# Fitting a nanobody to an AMP-binding protein

The surface this nanobody covers combines a charged helix, a hydrophobic patch and the edge of a strand. It belongs to an AMP-binding protein from Gammaproteobacteria, possibly just one domain of it. All structures and changes in binding here are predicted, not measured.

Target: MVTANRLPLEVFFEREKRHPQRRYLVQPIGGGRVEELSWGEVGDQARRAAAWLRSLDLPAGSRIAIISKNCAHWIVTDLAIWMAGHVSVPLYPNLTAESARQVLEHSESAVVFVGKLDDWPAMAPGVPEGIPTVALAL

Starting nanobody: QVQLVESGGGLVQAGGSLRLSCAASGSVSETFTRGWYRQAPGKQRDFLAVILHEYLALYADSVKGRFTISRDNAKNTAYLQMNSLKVEDTAVYYCAAAHREGPSADYWGQGTQVTVSS

Numbering runs sequentially along each chain, without an antibody scheme. Every swap is in the binder, and each mutant is built on and compared with the parent, the best design so far.

## The loops along the helix

What is the predicted effect of H53T/E101D on binding?

Result: Improvement, so both swaps carry forward. In CDR2, H53 gives up a hydrogen bond to target E35 and packing on Q45. In CDR3, E101 gives up a salt bridge to target R47. Their shorter replacements only graze the target. Binder L56 gains packing on target Q45, but the contacts do not readily explain the gain.

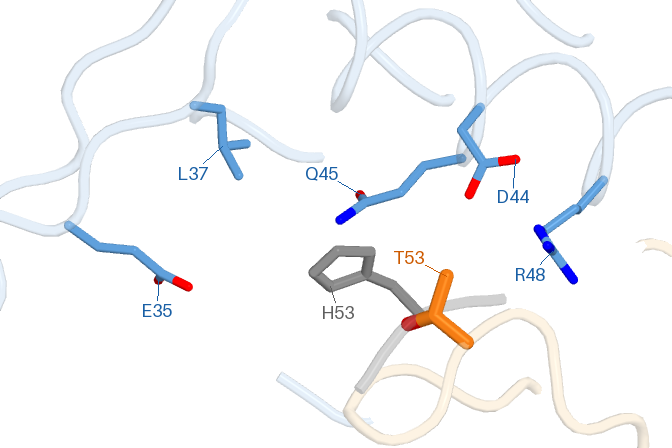
H53T near target E35, Q45 and R48, with the old side chain gray, the new one orange and target residues blue. In every panel, a dashed line is a polar contact in that particular model; only those that persist from model to model count as bonds in the text.

Would L52I/R100V be expected to mature affinity?

Result: No, predicted affinity erodes sharply. In CDR2, I52 loses leucine's packing on target A49 and its backbone hydrogen bond to R48, while picking up Q45. In CDR3, R100 lies against target D44, R47 and R48, forming a salt bridge with D44; valine keeps only the R48 packing. Either swap could be responsible.

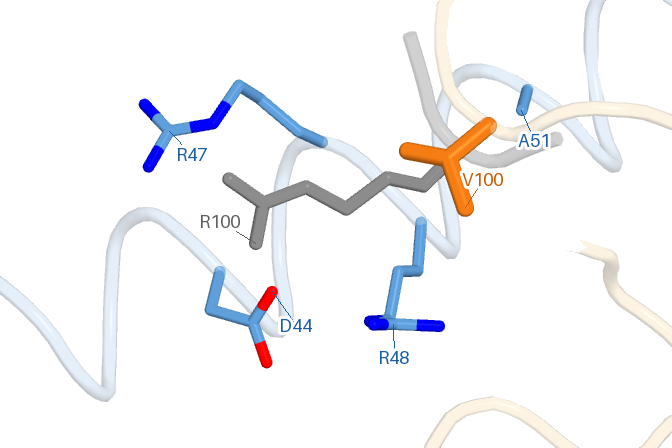
R100V beside target D44, R47 and R48.

Say we build Y55F/R100V. Is the prediction a gain, a loss or no real change?

Result: A loss. Y55 in CDR2 only brushes target A137, and phenylalanine finds no lasting contact. Uncharged V100 again cannot pair with target D44, and binder A57 loses its backbone hydrogen bond to target A137.

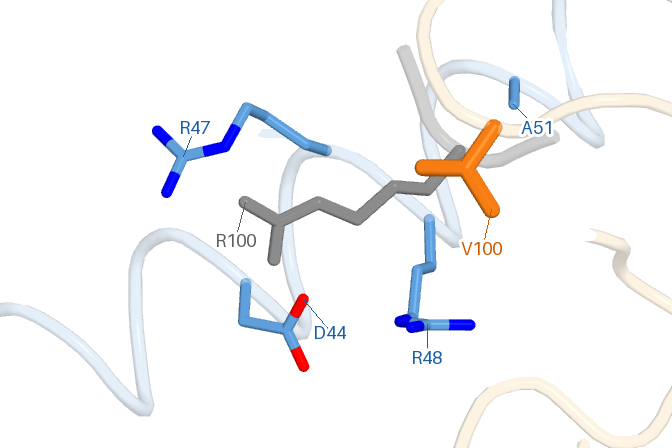
R100V, from the Y55F/R100V mutant, with target D44, R47 and R48.

Where does A57P/R100A stand against the parent in predicted binding?

Result: Far behind, with no reliable placement on the target. Proline has no backbone NH and may disrupt the pairing of A57 with target A137. Alanine removes both the charge and the reach of R100.

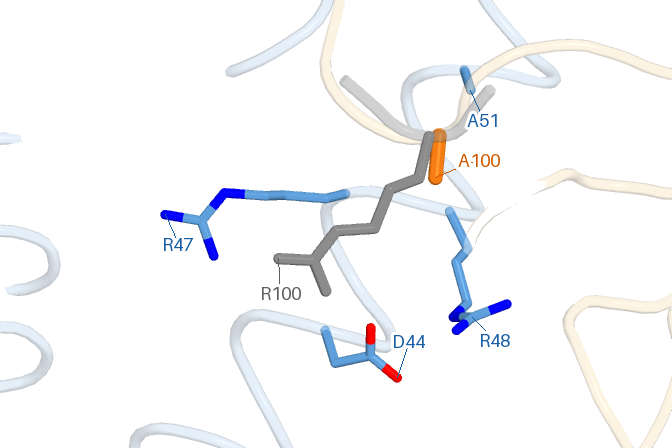
R100A overlaid on the parent's pose, near target D44, R47 and R48.

Does L52P/G102D raise, lower or preserve predicted binding?

Result: It lowers it. P52 keeps leucine's contacts with target R48 and A49, while D102 in CDR3 loses glycine's backbone hydrogen bond to target R54. That bond may matter, though proline could also strain CDR2.

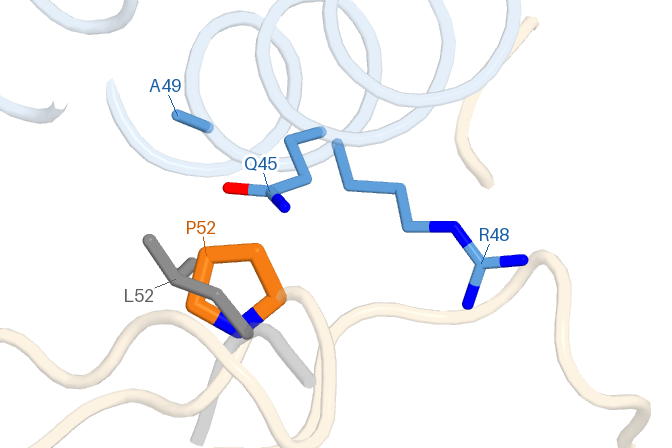
L52P against target Q45, R48 and A49.

Is T33R/Y55Q expected to give the target a stronger partner than the parent?

Result: No, a weaker one. In CDR1, T33 packs on target R48, whereas arginine lies on A51 and W52, and binder E30 loses its backbone bond to R48. Q55 remains peripheral. Extra positive charge may be unwelcome beside this arginine-rich helix, but the two swaps are not separated.

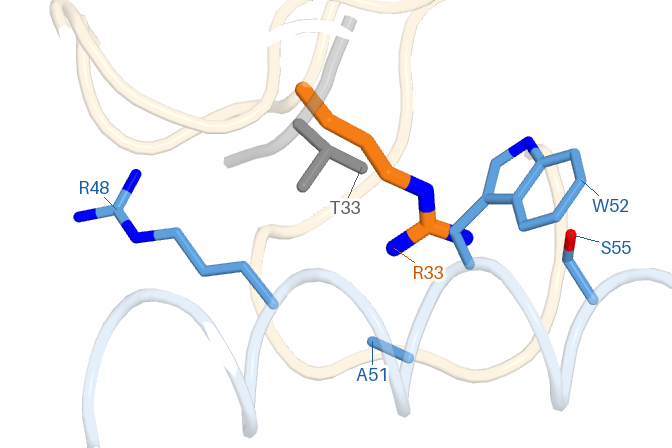
T33R among target R48, A51 and W52.

## CDR2 and the CDR3 contact with the helix

What verdict describes the predicted effect of L56F?

Result: Improvement, and F56 joins the parent. Leucine packs on target Q45 and H73; phenylalanine keeps both and reaches L136. The larger, flat ring probably fills the space between the helices and the strand more fully.

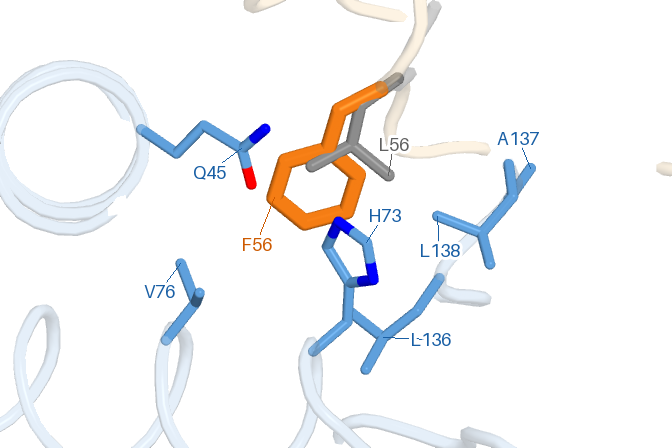
L56F between target Q45, H73 and L136.

Does F56Y/A57T count as affinity maturation in the predictions?

Result: No, predicted affinity falls. Y56 adds packing on target A49 and V76 and a hydrogen bond to T77, but leaves L136. T57 keeps the backbone bond to target A137, while binder R100 loses its contacts with target R47 and R54. Burying a hydroxyl may cost more than its bond repays, though threonine could share the blame.

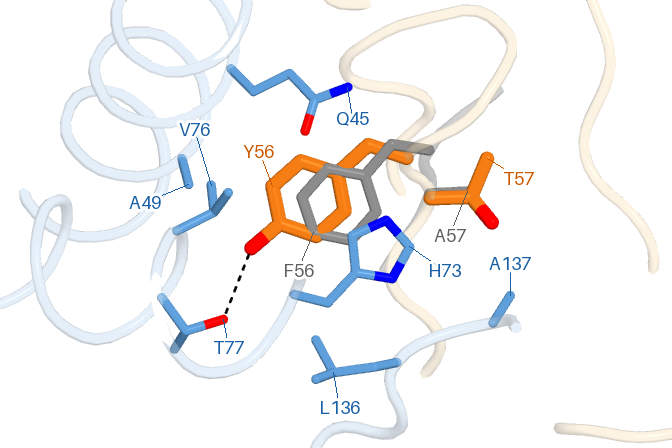
F56Y/A57T with target H73, T77, L136 and A137.

Suppose we make R100V alone. Is a gain, a loss or no real change expected?

Result: A loss. Valine still packs on target R47 and R48 and keeps the backbone bond to R54, but loses D44. Across the interface, binder F56, A57 and Y59 lose contacts with target L136 and A137. With the swap isolated, the salt bridge looks worth having despite the positive charges around it.

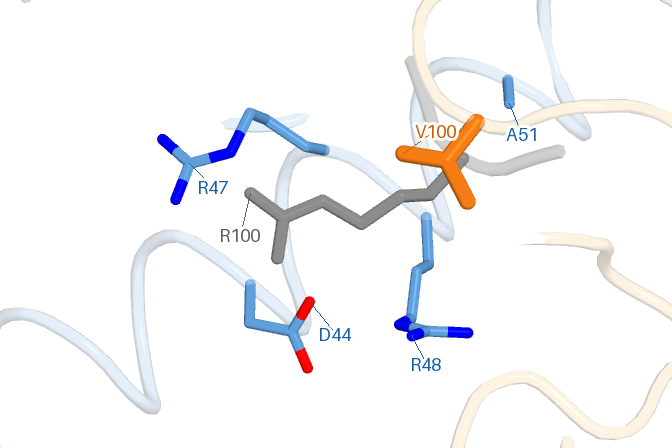
R100V alone, beside target D44, R47 and R48.

## The strand edge and its neighbors

Where does Y59Q rank against the parent in predicted binding?

Result: About level, so the parent stays. Like tyrosine, glutamine at this CDR2 position pairs its backbone with target A135 and packs on A137. Binder L58 slips off target L136 without evident cost. Position 59 seems to work mainly through its backbone.

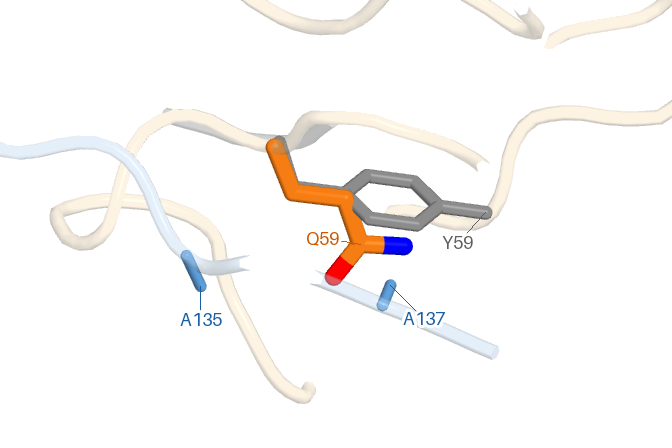
Y59Q next to target A135 and A137.

Is L58E/S104W predicted to raise, lower or preserve binding?

Result: It lowers it greatly, and the binder has no convincing pose. L58 in CDR2 nestles among target W52, F113, V134 and L136, where a carboxylate would probably be costly to bury. In CDR3, tryptophan may also crowd the spot where serine meets target R54.

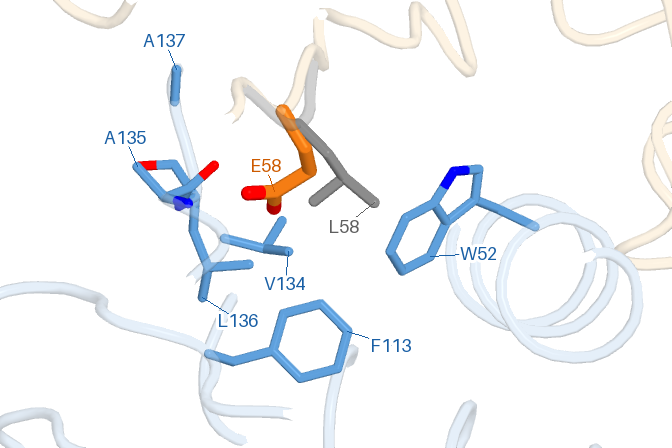
L58E overlaid on the parent's pose, among target W52, F113, V134 and L136.

Should we expect L58W/R100K to make a stronger partner than the parent?

Result: No, a much weaker one in the prediction. W58 keeps leucine's contacts and adds target A49, but binder F56 and Y59 lose packing on target L136 and A137, perhaps through crowding. K100 keeps the salt bridge to target D44 but loses R47 and R54. Both swaps may contribute.

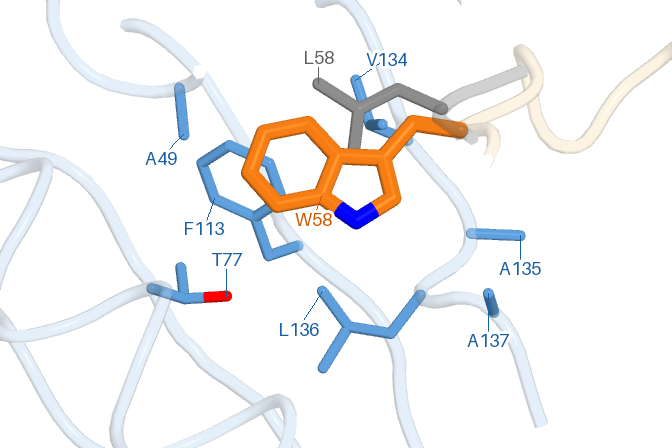
L58W with target A49, F113, V134 and L136.

What does L58R do to predicted binding?

Result: Decline, and a steep one, leaving the docking uncertain. This single swap puts a long, charged side chain where leucine meets target W52, F113, V134 and L136. That hydrophobic patch probably cannot make up for the water a charge must shed.

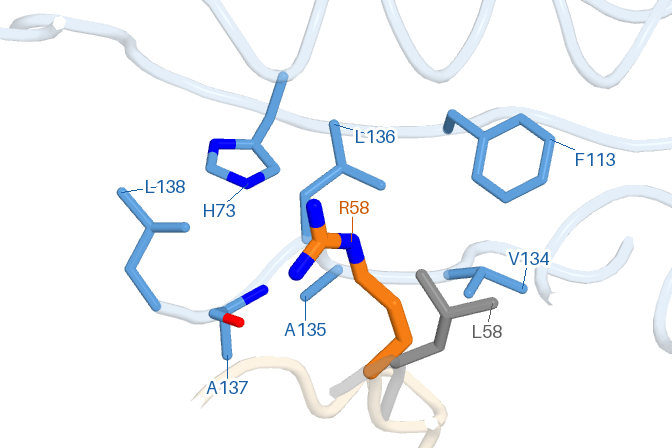
L58R overlaid on the parent's pose, near target F113, V134 and L136.

Would L58V be predicted to mature affinity?

Result: No, it erodes it severely. Valine retains only target W52, and the binder shifts, pulling framework F47 off target W52 and V134. A new salt bridge from binder E54 to target R48 does not compensate. Being hydrophobic is apparently not enough: the patch seems to need leucine's length and shape.

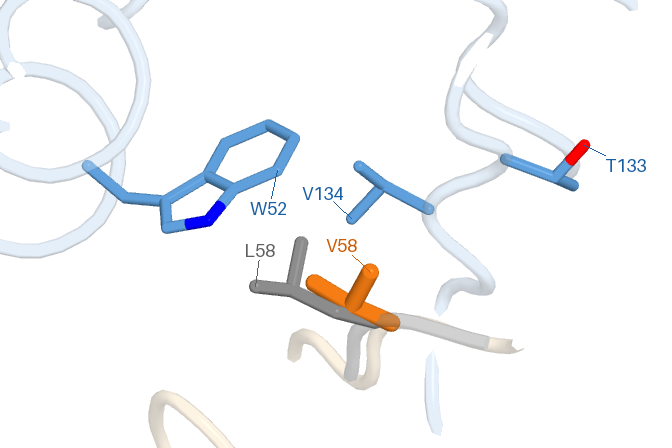
L58V near target W52, T133 and V134, with the parent overlaid on the mutant's pose.

Say we introduce L52F/F56I. Does the model show a gain, a loss or no real change?

Result: A large loss, with no dependable binding arrangement. Phenylalanine may be too bulky where L52 meets target R48 and A49. Isoleucine removes the ring that spans target Q45, H73 and L136. Their separate effects are unknown.

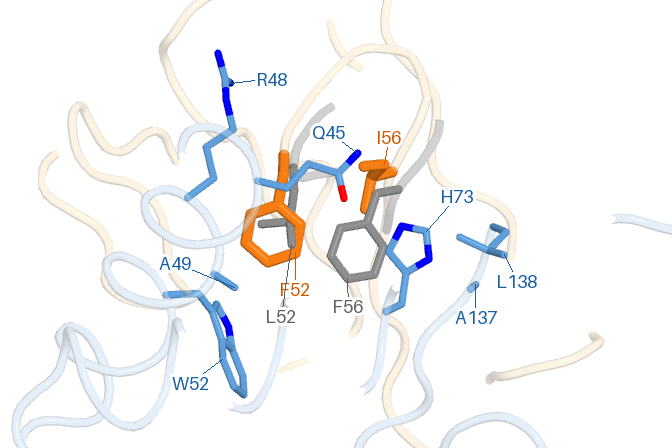
L52F/F56I overlaid on the parent's pose, near target Q45, R48, A49 and H73.

How does T33L/Y59I compare with the parent in predicted binding?

Result: It comes out ahead, and both swaps are kept. L33 retains threonine's packing on target R48 and adds A51 and W52. I59 keeps the backbone bond to target A135 but stops packing on A137. The wider hydrophobic contact at 33 is a plausible cause, although neither swap is tested alone.

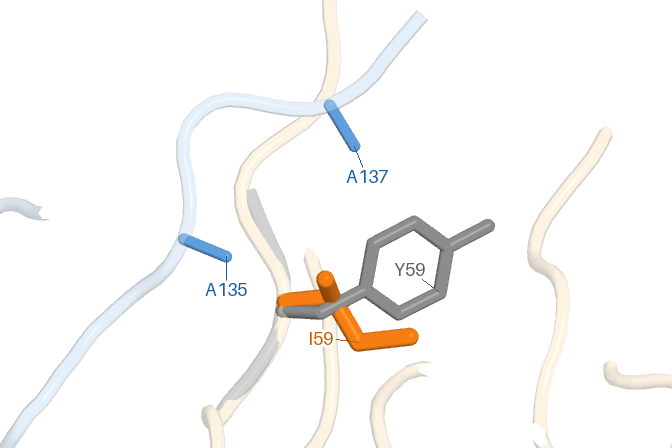
Y59I next to target A135 and A137.

## What this target wants

The best design carries T33L/H53T/L56F/Y59I/E101D and is predicted to bind far better than the starting nanobody.

Final nanobody: QVQLVESGGGLVQAGGSLRLSCAASGSVSETFLRGWYRQAPGKQRDFLAVILTEYFALIADSVKGRFTISRDNAKNTAYLQMNSLKVEDTAVYYCAAAHRDGPSADYWGQGTQVTVSS

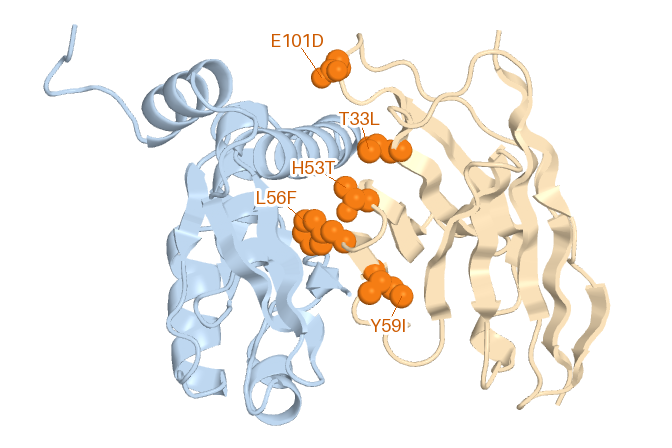
The final complex, with the target pale blue, the binder pale orange and side chains changed from the start as orange spheres.

The predictions favor a closely fitted hydrophobic center. Binder 58 needs leucine against target W52, F113 and V134, with binder F47 and V50 packing alongside. Phenylalanine suits 56, between target Q45, H73, V76 and L136. Leucines at 33 and 52 cover the target helix, though both are judged only through paired swaps.

Around that center, the predictions favor arginine at 100, reaching target D44, and intact backbone pairing of binder 57, 59 and 61 with target A137, A135 and T133. The side chain at 59 can vary, and the polar contacts of the original H53 and E101 appear dispensable.

The clearest things to avoid are arginine or valine at 58 and valine at 100. Paired swaps also caution against glutamate or tryptophan at 58, proline at 57 and departures from leucine at 52. Extra contacts alone do not ensure better predicted binding.